The target was a helix-turn-helix domain containing protein from Bacillus.

Target sequence: MALQQGKYMKKSRRNLYIALEELDLVLDESEVIQLREMWDEDKDILEIAKELGRHQLEIAALIMDQADKNKIKLRPMGLGA

Starting minibinder sequence: SSWSAAERREAAELKRMLLDALARRRARILRRVREAGLPEVEEEVDAETRAKDARILRLFRRVFMGEQ

Structure prediction before any mutation:
């Protein structure tokens, strides 16, 4: 079996996405796709954070990034509708 | 917009977290400018960083506080 660090490094480096560079947020592209899917399903930020294993501020930053790039829509009811 | 009190409280808490993160990042940037011995550009770097932070905060208010 390959070293755990080598396995994580290989997976985590494949398709990196940098969201809101001002906040130094780096994600895997698959996480960004999952975020968009969950947001389109009207899931709230805390559920998305739990699913992706990330802090809610990181999810909020990603949502802001994706909204700014017109990749997701704004919600009429706010965060947790 | 029909945001509940709980949703508004959650957004306010996220805003405080965001402001703290931006302030820490701004302090790190200015520290690096001082350590590089570039005091003549410190004011310009601070102004630029604050302008970017303001843009992020406008995005936050639009996305999470129902403004605009």
């Amino acid at each position: 079996m390959a070293l755990q660090q080598g396995k994580y490094m290989k997976k985590s480096r494949r398709n990196l996405y940098i969201a809101l560079e001002e906040l130094d947020l780096v994600l895997d592209e698959s996480e960004v796709i999952q975020l968009r899917e969950m947001w389109d399903e009207d899931k709230d930020i805390l559920e998305i954070a739990k699913e992706l294993g990330r802090h809610q501020l990181e999810i909020a930053a990603l949502i802001m990034d994706q909204a700014d790039k017109n990749k997701i829509k704004l919600r009429p009811m706010g965060l947790g509708a | 917009s029909s945001w509940s009190a709980a949703e508004r409280r959650e957004a306010a808490e996220l805003k405080r977290m965001l402001l703290d993160a931006l302030a820490r990042r701004r302090a790190r940037i200015l520290r690096r400018v001082r350590e590089a011995g570039l005091p003549e550009v410190e004011e310009e770097v601070d102004a630029e960083t604050r302008a970017k932070d303001a843009r992020i905060l406008r995005l936050f208010r639009r996305v999470f506080m129902g403004e605009q």

All structures and outcomes here were computed, and none was confirmed by experiment.

Predicted binding to the target dropped with the binder mutation K52->A. In the starting design, this lysine on helix 2 lay against target E22. With alanine there, the binder could not be placed reliably on the target. A long, positive side chain suits an acidic neighbour, and alanine probably lacked the reach or the charge to substitute. The starting design remained the parent sequence, the best design so far and the basis for the next candidate.

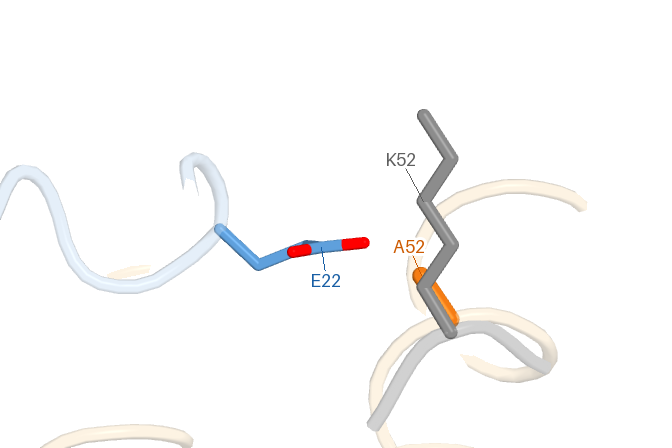
Binder mutation K52->A beside target E22, with the old side chain in gray, the new one in orange and the target in blue. Each close-up shows one of several predicted models, with close polar atoms joined by dashes; the text goes by what most predictions agree on, which may be fewer bonds.

F60->L versus the parent sequence gave the parent a large advantage in predicted binding. Binder F60, also on helix 2, had rested on target M64, and the leucine candidate had no well-defined binding mode. Methionine often pairs well with an aromatic ring, so keeping the position hydrophobic may not have made up for losing that broad, flat surface.

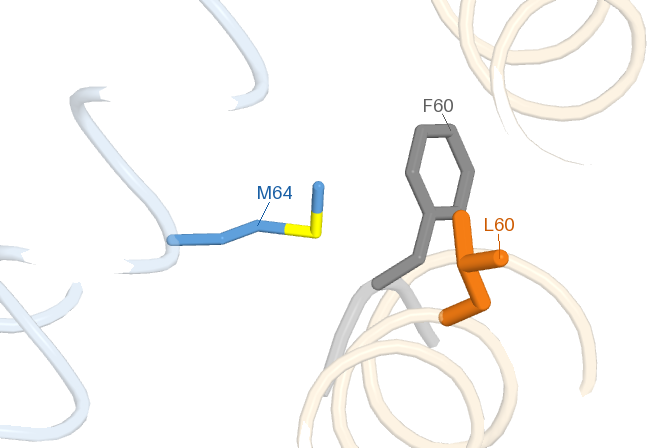
Binder mutation F60->L with target M64.

When it came to F64->N, modelled binding got much worse. This helix 2 phenylalanine had nestled among target I45, A60, I63, M64 and L79. Asparagine is smaller, and its amide needs hydrogen-bond partners that those side chains cannot readily supply, which would explain why no convincing complex emerged.

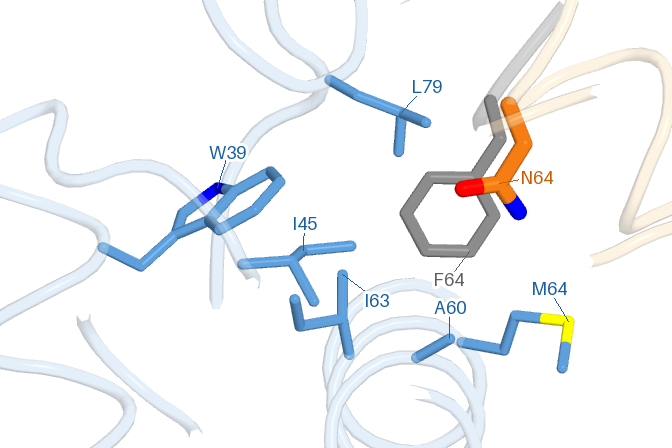
Binder mutation F64->N among target W39, I45, A60, I63, M64 and L79.

The next mutation modelled was L14->N, and it appeared to impair binding severely. From helix 1, binder L14 had touched target Q56 and L79, while the candidate's placement was uncertain. Although glutamine has a polar tip, the result suggested that this patch called for nonpolar contact.

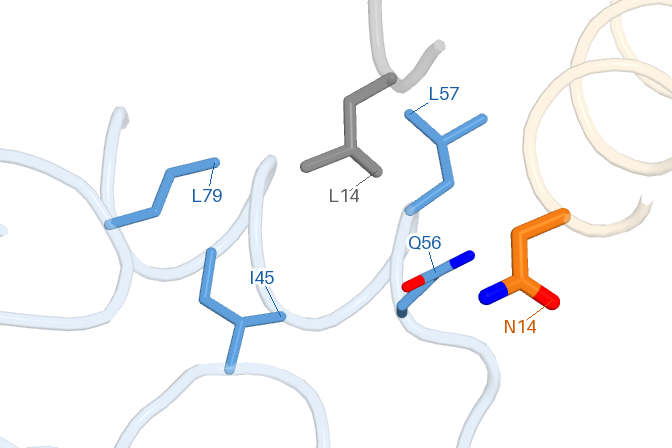
Binder mutation L14->N with target I45, Q56, L57 and L79.

Once S2->A was introduced, the design became a tighter binder in the prediction. Binder position 2, in the N-terminal loop, only grazed target M77 with either side chain. Elsewhere, binder R25 gained a hydrogen bond to the backbone of target E21, but nothing at the mutated site explained the improvement. This candidate became the parent sequence.

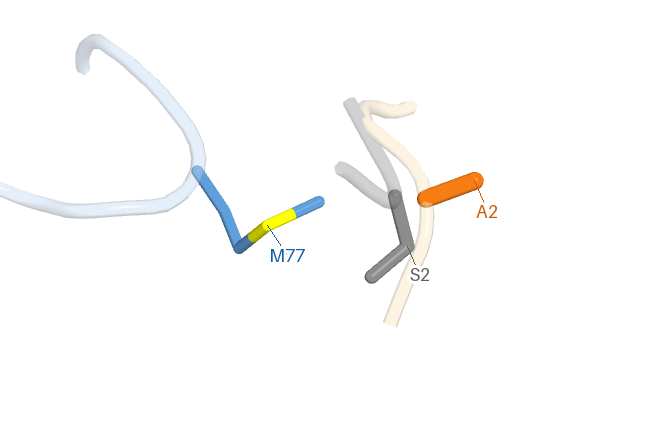
Binder mutation S2->A near target M77.

Given A21->S, predicted binding fell steeply. Binder A21 on helix 1 had made only glancing contact with target L23 and L57, yet serine left the complex poorly defined. Such light contact did not by itself explain the loss. A hydroxyl may have been unwelcome beside the leucines, or serine may have destabilized the helix.

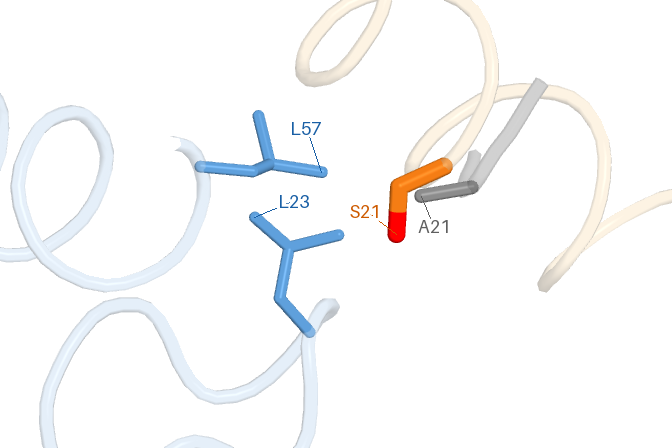
Binder mutation A21->S with target L23 and L57.

Between L18->I and the parent sequence, computed binding strongly favored the parent. Binder L18 on helix 1 had leaned on target L23 and L57, whereas isoleucine met L57 and M64, and the binder shifted. Binder L14 lost target Q56, binder R25 lost its hydrogen bond to target E21, and binder R28 lost its salt bridge with target D24. Isoleucine branches closer to the backbone than leucine, and that difference in shape plausibly disturbed how the helix sat.

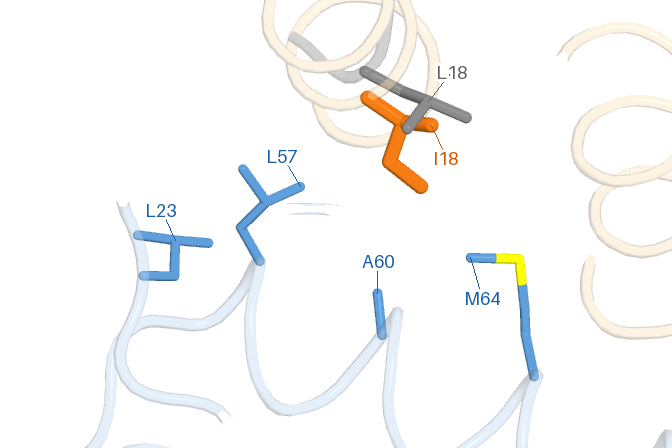
Binder mutation L18->I with target L23, L57, A60 and M64.

As for L59->N, expected binding became far poorer. Binder L59 on helix 2 had lain across target M64 and D68, and no dependable arrangement was found with asparagine. The polar amide was probably a poor cover for the methionine.

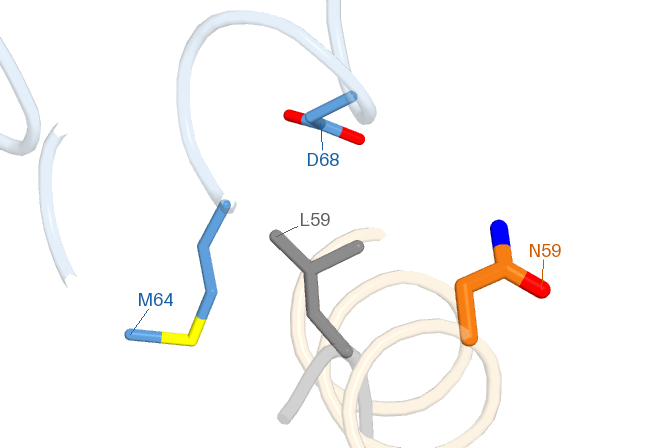
Binder mutation L59->N with target M64 and D68.

Modelling F64->L suggested that it greatly weakened binding. The candidate had no settled position on the target, even though leucine, unlike the earlier asparagine, was hydrophobic. Together, these mutations implied that the site around target I45, A60, I63, M64 and L79 needed the size or shape of the ring as well as its oily character.

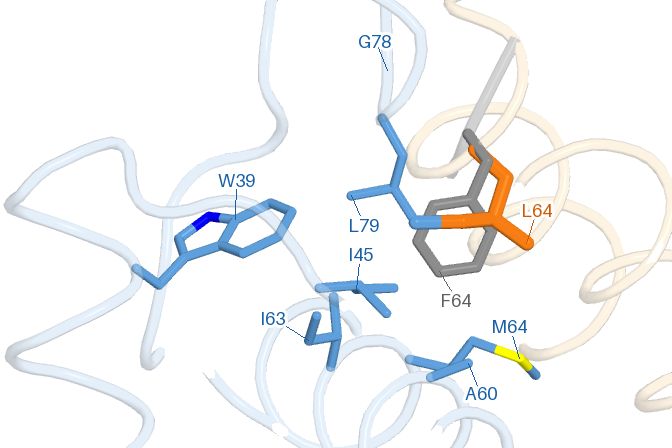
Binder mutation F64->L among target W39, I45, A60, I63, M64, G78 and L79.

With L59->Q in place, the design was predicted to be a much weaker binder. Glutamine reaches farther than asparagine, but it too gave no trustworthy complex. Length therefore seemed less of a problem than the loss of leucine's nonpolar surface against target M64 and D68.

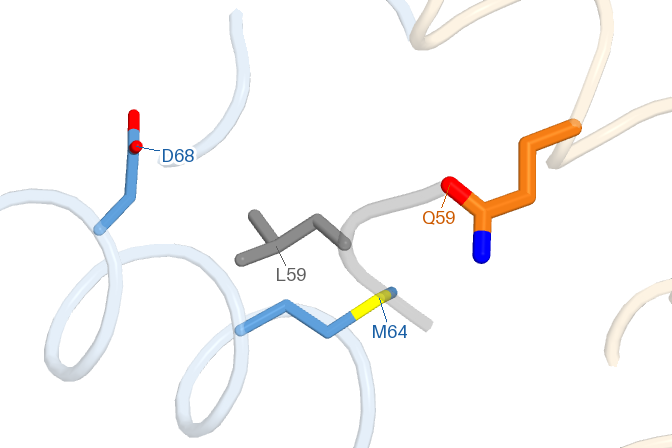
Binder mutation L59->Q with target M64 and D68.

Computed binding dropped sharply with K52->R. Arginine kept the positive charge of the lysine that had touched target E22, yet the binder's placement became unclear. Since alanine had also lost, lysine's slim, flexible shape may have mattered, although the contacts did not show why arginine cost so much.

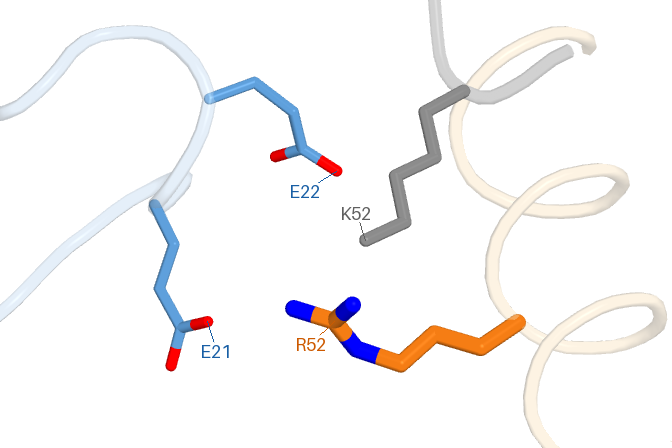
Binder mutation K52->R with target E21 and E22.

Set against L18->M, the parent sequence held the advantage in predicted binding. Methionine kept contact with target L57 but gave up L23. Helix 2 made gains, with salt bridges from binder R55 to target E22 and from binder R62 to target D68, and contact between binder I56 and target L23. However, binder W3 and R25 lost their hydrogen bonds to the target backbone, and binder R28 parted from target D24. The new interactions apparently did not repay those losses.

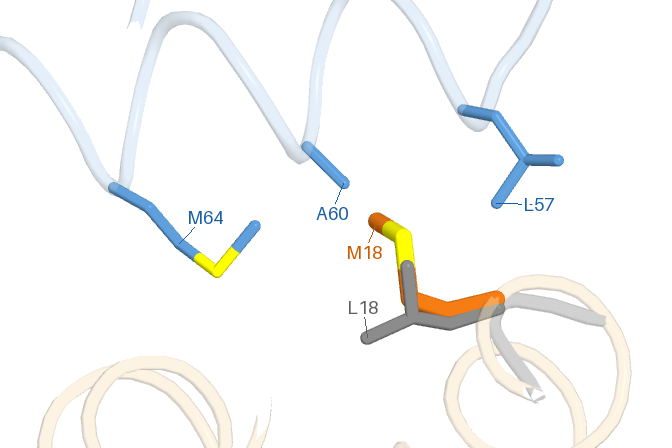
Binder mutation L18->M with target L57, A60 and M64.

In the case of V63->W, modelled binding got far worse. The compact valine on binder helix 2 had sat against target L74, and the tryptophan candidate yielded no credible binding mode. There was probably too little room for so bulky a side chain.

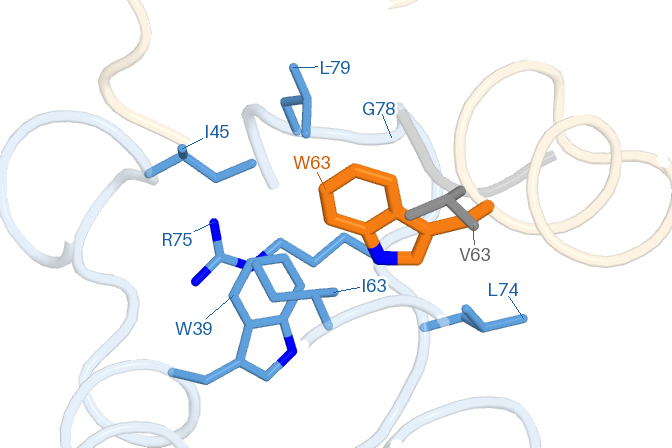
Binder mutation V63->W with target W39, I45, I63, L74, R75, G78 and L79.

When W3->L was modelled, it appeared to do binding considerable harm. In the binder's N-terminal loop, tryptophan had covered target M77 and G78 and formed a hydrogen bond with the M77 backbone. Leucine touched target P76 instead. Along helix 1, binder M17 lost target L57, binder L22 lost target L23, and binder R25 lost its bond to target E21. The large ring may thus have anchored one end of the helix on this target loop.

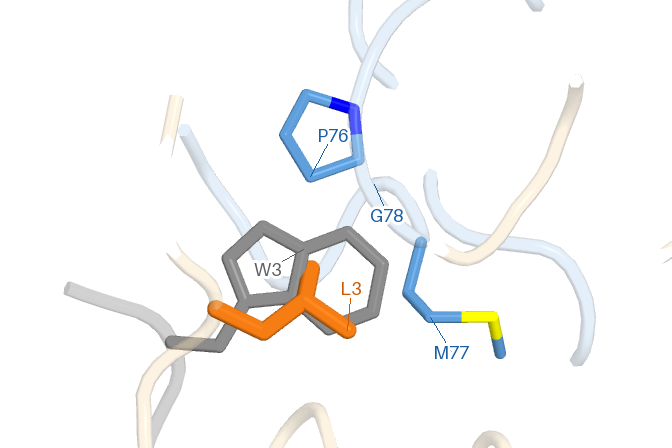
Binder mutation W3->L with target P76, M77 and G78.

After R55->Q was introduced, the design was predicted to be neither a clearly tighter nor a clearly weaker binder. The helix 2 arginine had formed a salt bridge with target D68, whereas glutamine found no lasting partner. The binder moved, bringing its R8 against target L79, while its R25 and R28 lost their salt bridges with target D24 and R25 lost its bond to target E21. These polar links seemed dispensable, or else the new contact offset them. The mutation was not kept.

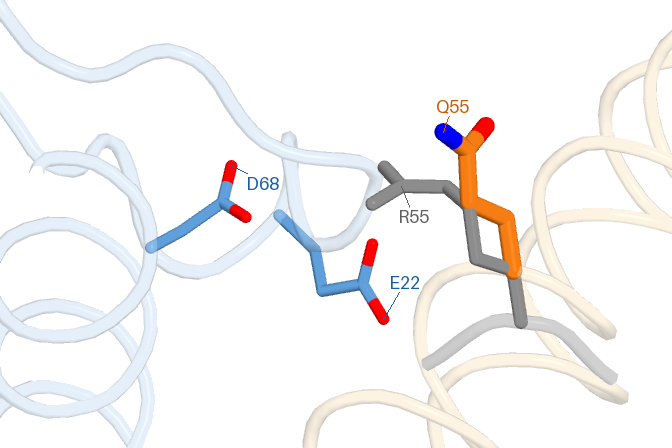
Binder mutation R55->Q with target E22 and D68.

Predicted binding, given L18->D, plunged. The binder leucine's contacts with target L23 and L57 gave way to an unresolved complex, probably because burying a charge among hydrophobic residues is costly. Since isoleucine and methionine had also lost, the position appeared to select for both nonpolar chemistry and leucine's particular shape.

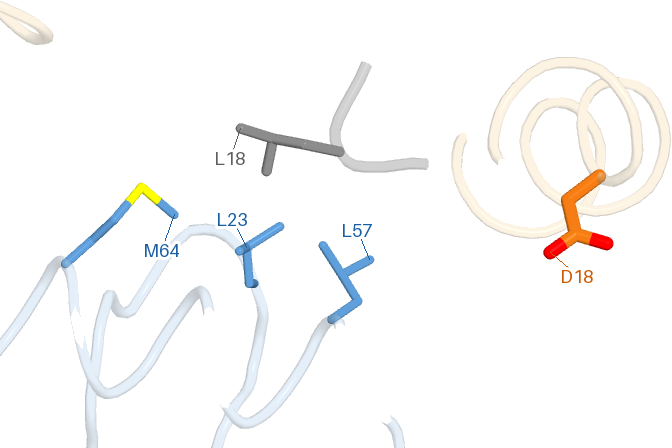
Binder mutation L18->D with target L23, L57 and M64.

E10->R versus the parent sequence gave the candidate the advantage in computed binding. The glutamate on binder helix 1 had only brushed target L46 and L79. Arginine formed a salt bridge with target D44 and settled against L79, so it likely helped by pairing a complementary charge with a long, partly nonpolar stem. Binder L14 also gained target L57, and binder F64 gained target G78. In exchange, binder W3 lost its hydrogen bond to target M77, binder M17 left target L57, and binder R28 left target D24. The parent sequence now carried S2->A/E10->R.

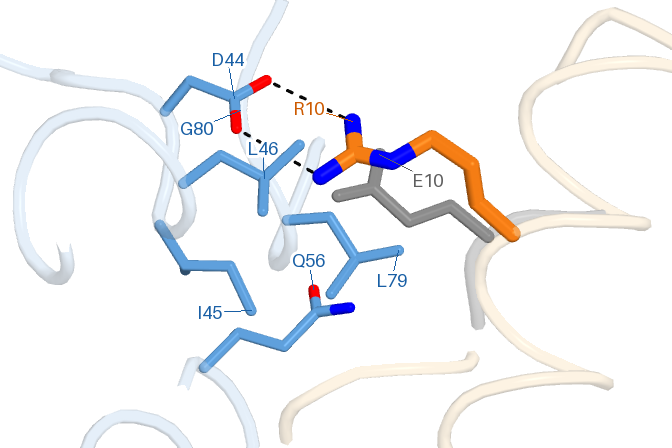
Binder mutation E10->R with target D44, I45, L46, Q56, L79 and G80.

When it came to E7->Y, predicted binding got better. This glutamate, early in binder helix 1, had contacted target M77. Tyrosine kept that contact, added target L79 and formed hydrogen bonds with the backbone of target G78 and L79, although binder I56 lost touch with target M64. A ring tipped with a hydroxyl seemed well matched to a loop offering both hydrophobic side chains and accessible backbone. The mutation joined the parent sequence.

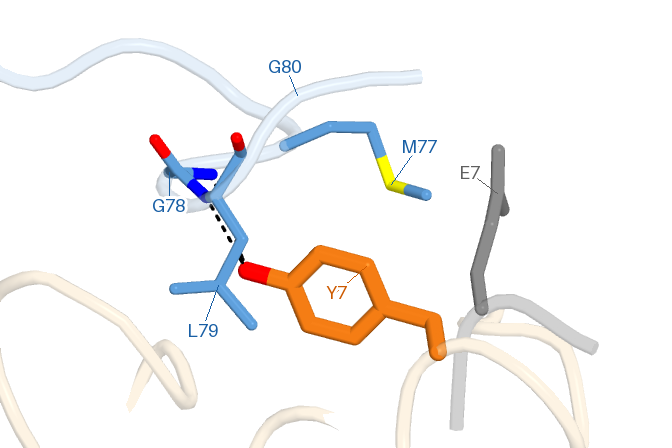
Binder mutation E7->Y with target M77, G78, L79 and G80.

The reversion A2->S was then modelled, and it appeared to leave binding essentially unaffected. Neither residue at this binder loop position made persistent contact with the target. Alanine stayed, but its earlier benefit was no longer evident in this sequence.

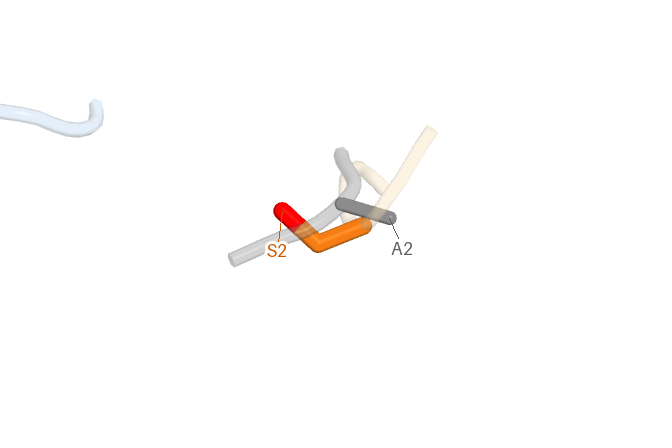
Binder mutation A2->S, with no target residue near enough to be drawn.

The best design overall carried S2->A/E7->Y/E10->R. It was predicted to bind far better than the starting design, and its interface was modelled with confidence.

Final sequence: SAWSAAYRRRAAELKRMLLDALARRRARILRRVREAGLPEVEEEVDAETRAKDARILRLFRRVFMGEQ

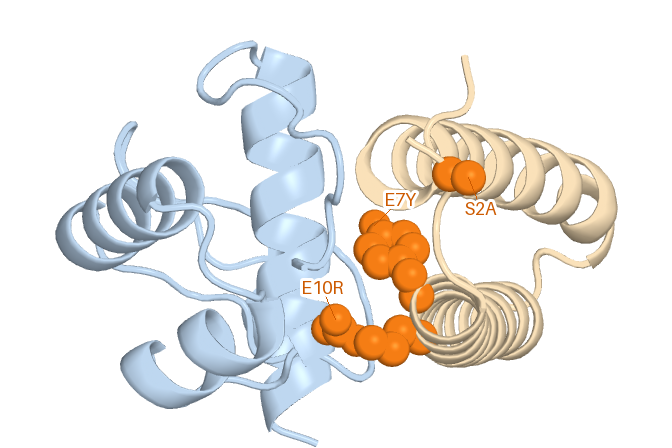
The whole final complex, with the target in pale blue, the binder in pale orange and the side chains changed by S2->A/E7->Y/E10->R as orange spheres.

For this target, the predictions favored a closely fitted hydrophobic core. Binder L14 met target Q56 and L57, binder L18 met L57, binder L59 and F60 covered target M64, and a compact binder V63 rested on target L74. Binder F64 supplied an aromatic ring among target A60, I63, M64, G78 and L79. Beside that core, the predictions favored aromatic side chains capable of hydrogen bonding at binder positions 3 and 7, facing the target loop from P76 to L79, and arginine at binder position 10 to reach target D44. They also favored retaining binder A21 and K52, while binder position 55 tolerated glutamine and position 2 mattered inconsistently.

The changes to avoid, by the same predictions, were polar or charged residues at binder positions 14, 18, 21, 59 and 64, leucine in place of the rings at 3, 60 and 64, and great bulk at 63. Even conservative swaps at binder positions 18 and 52 lowered predicted binding, suggesting that this target needed the shape of a side chain matched as carefully as its chemistry.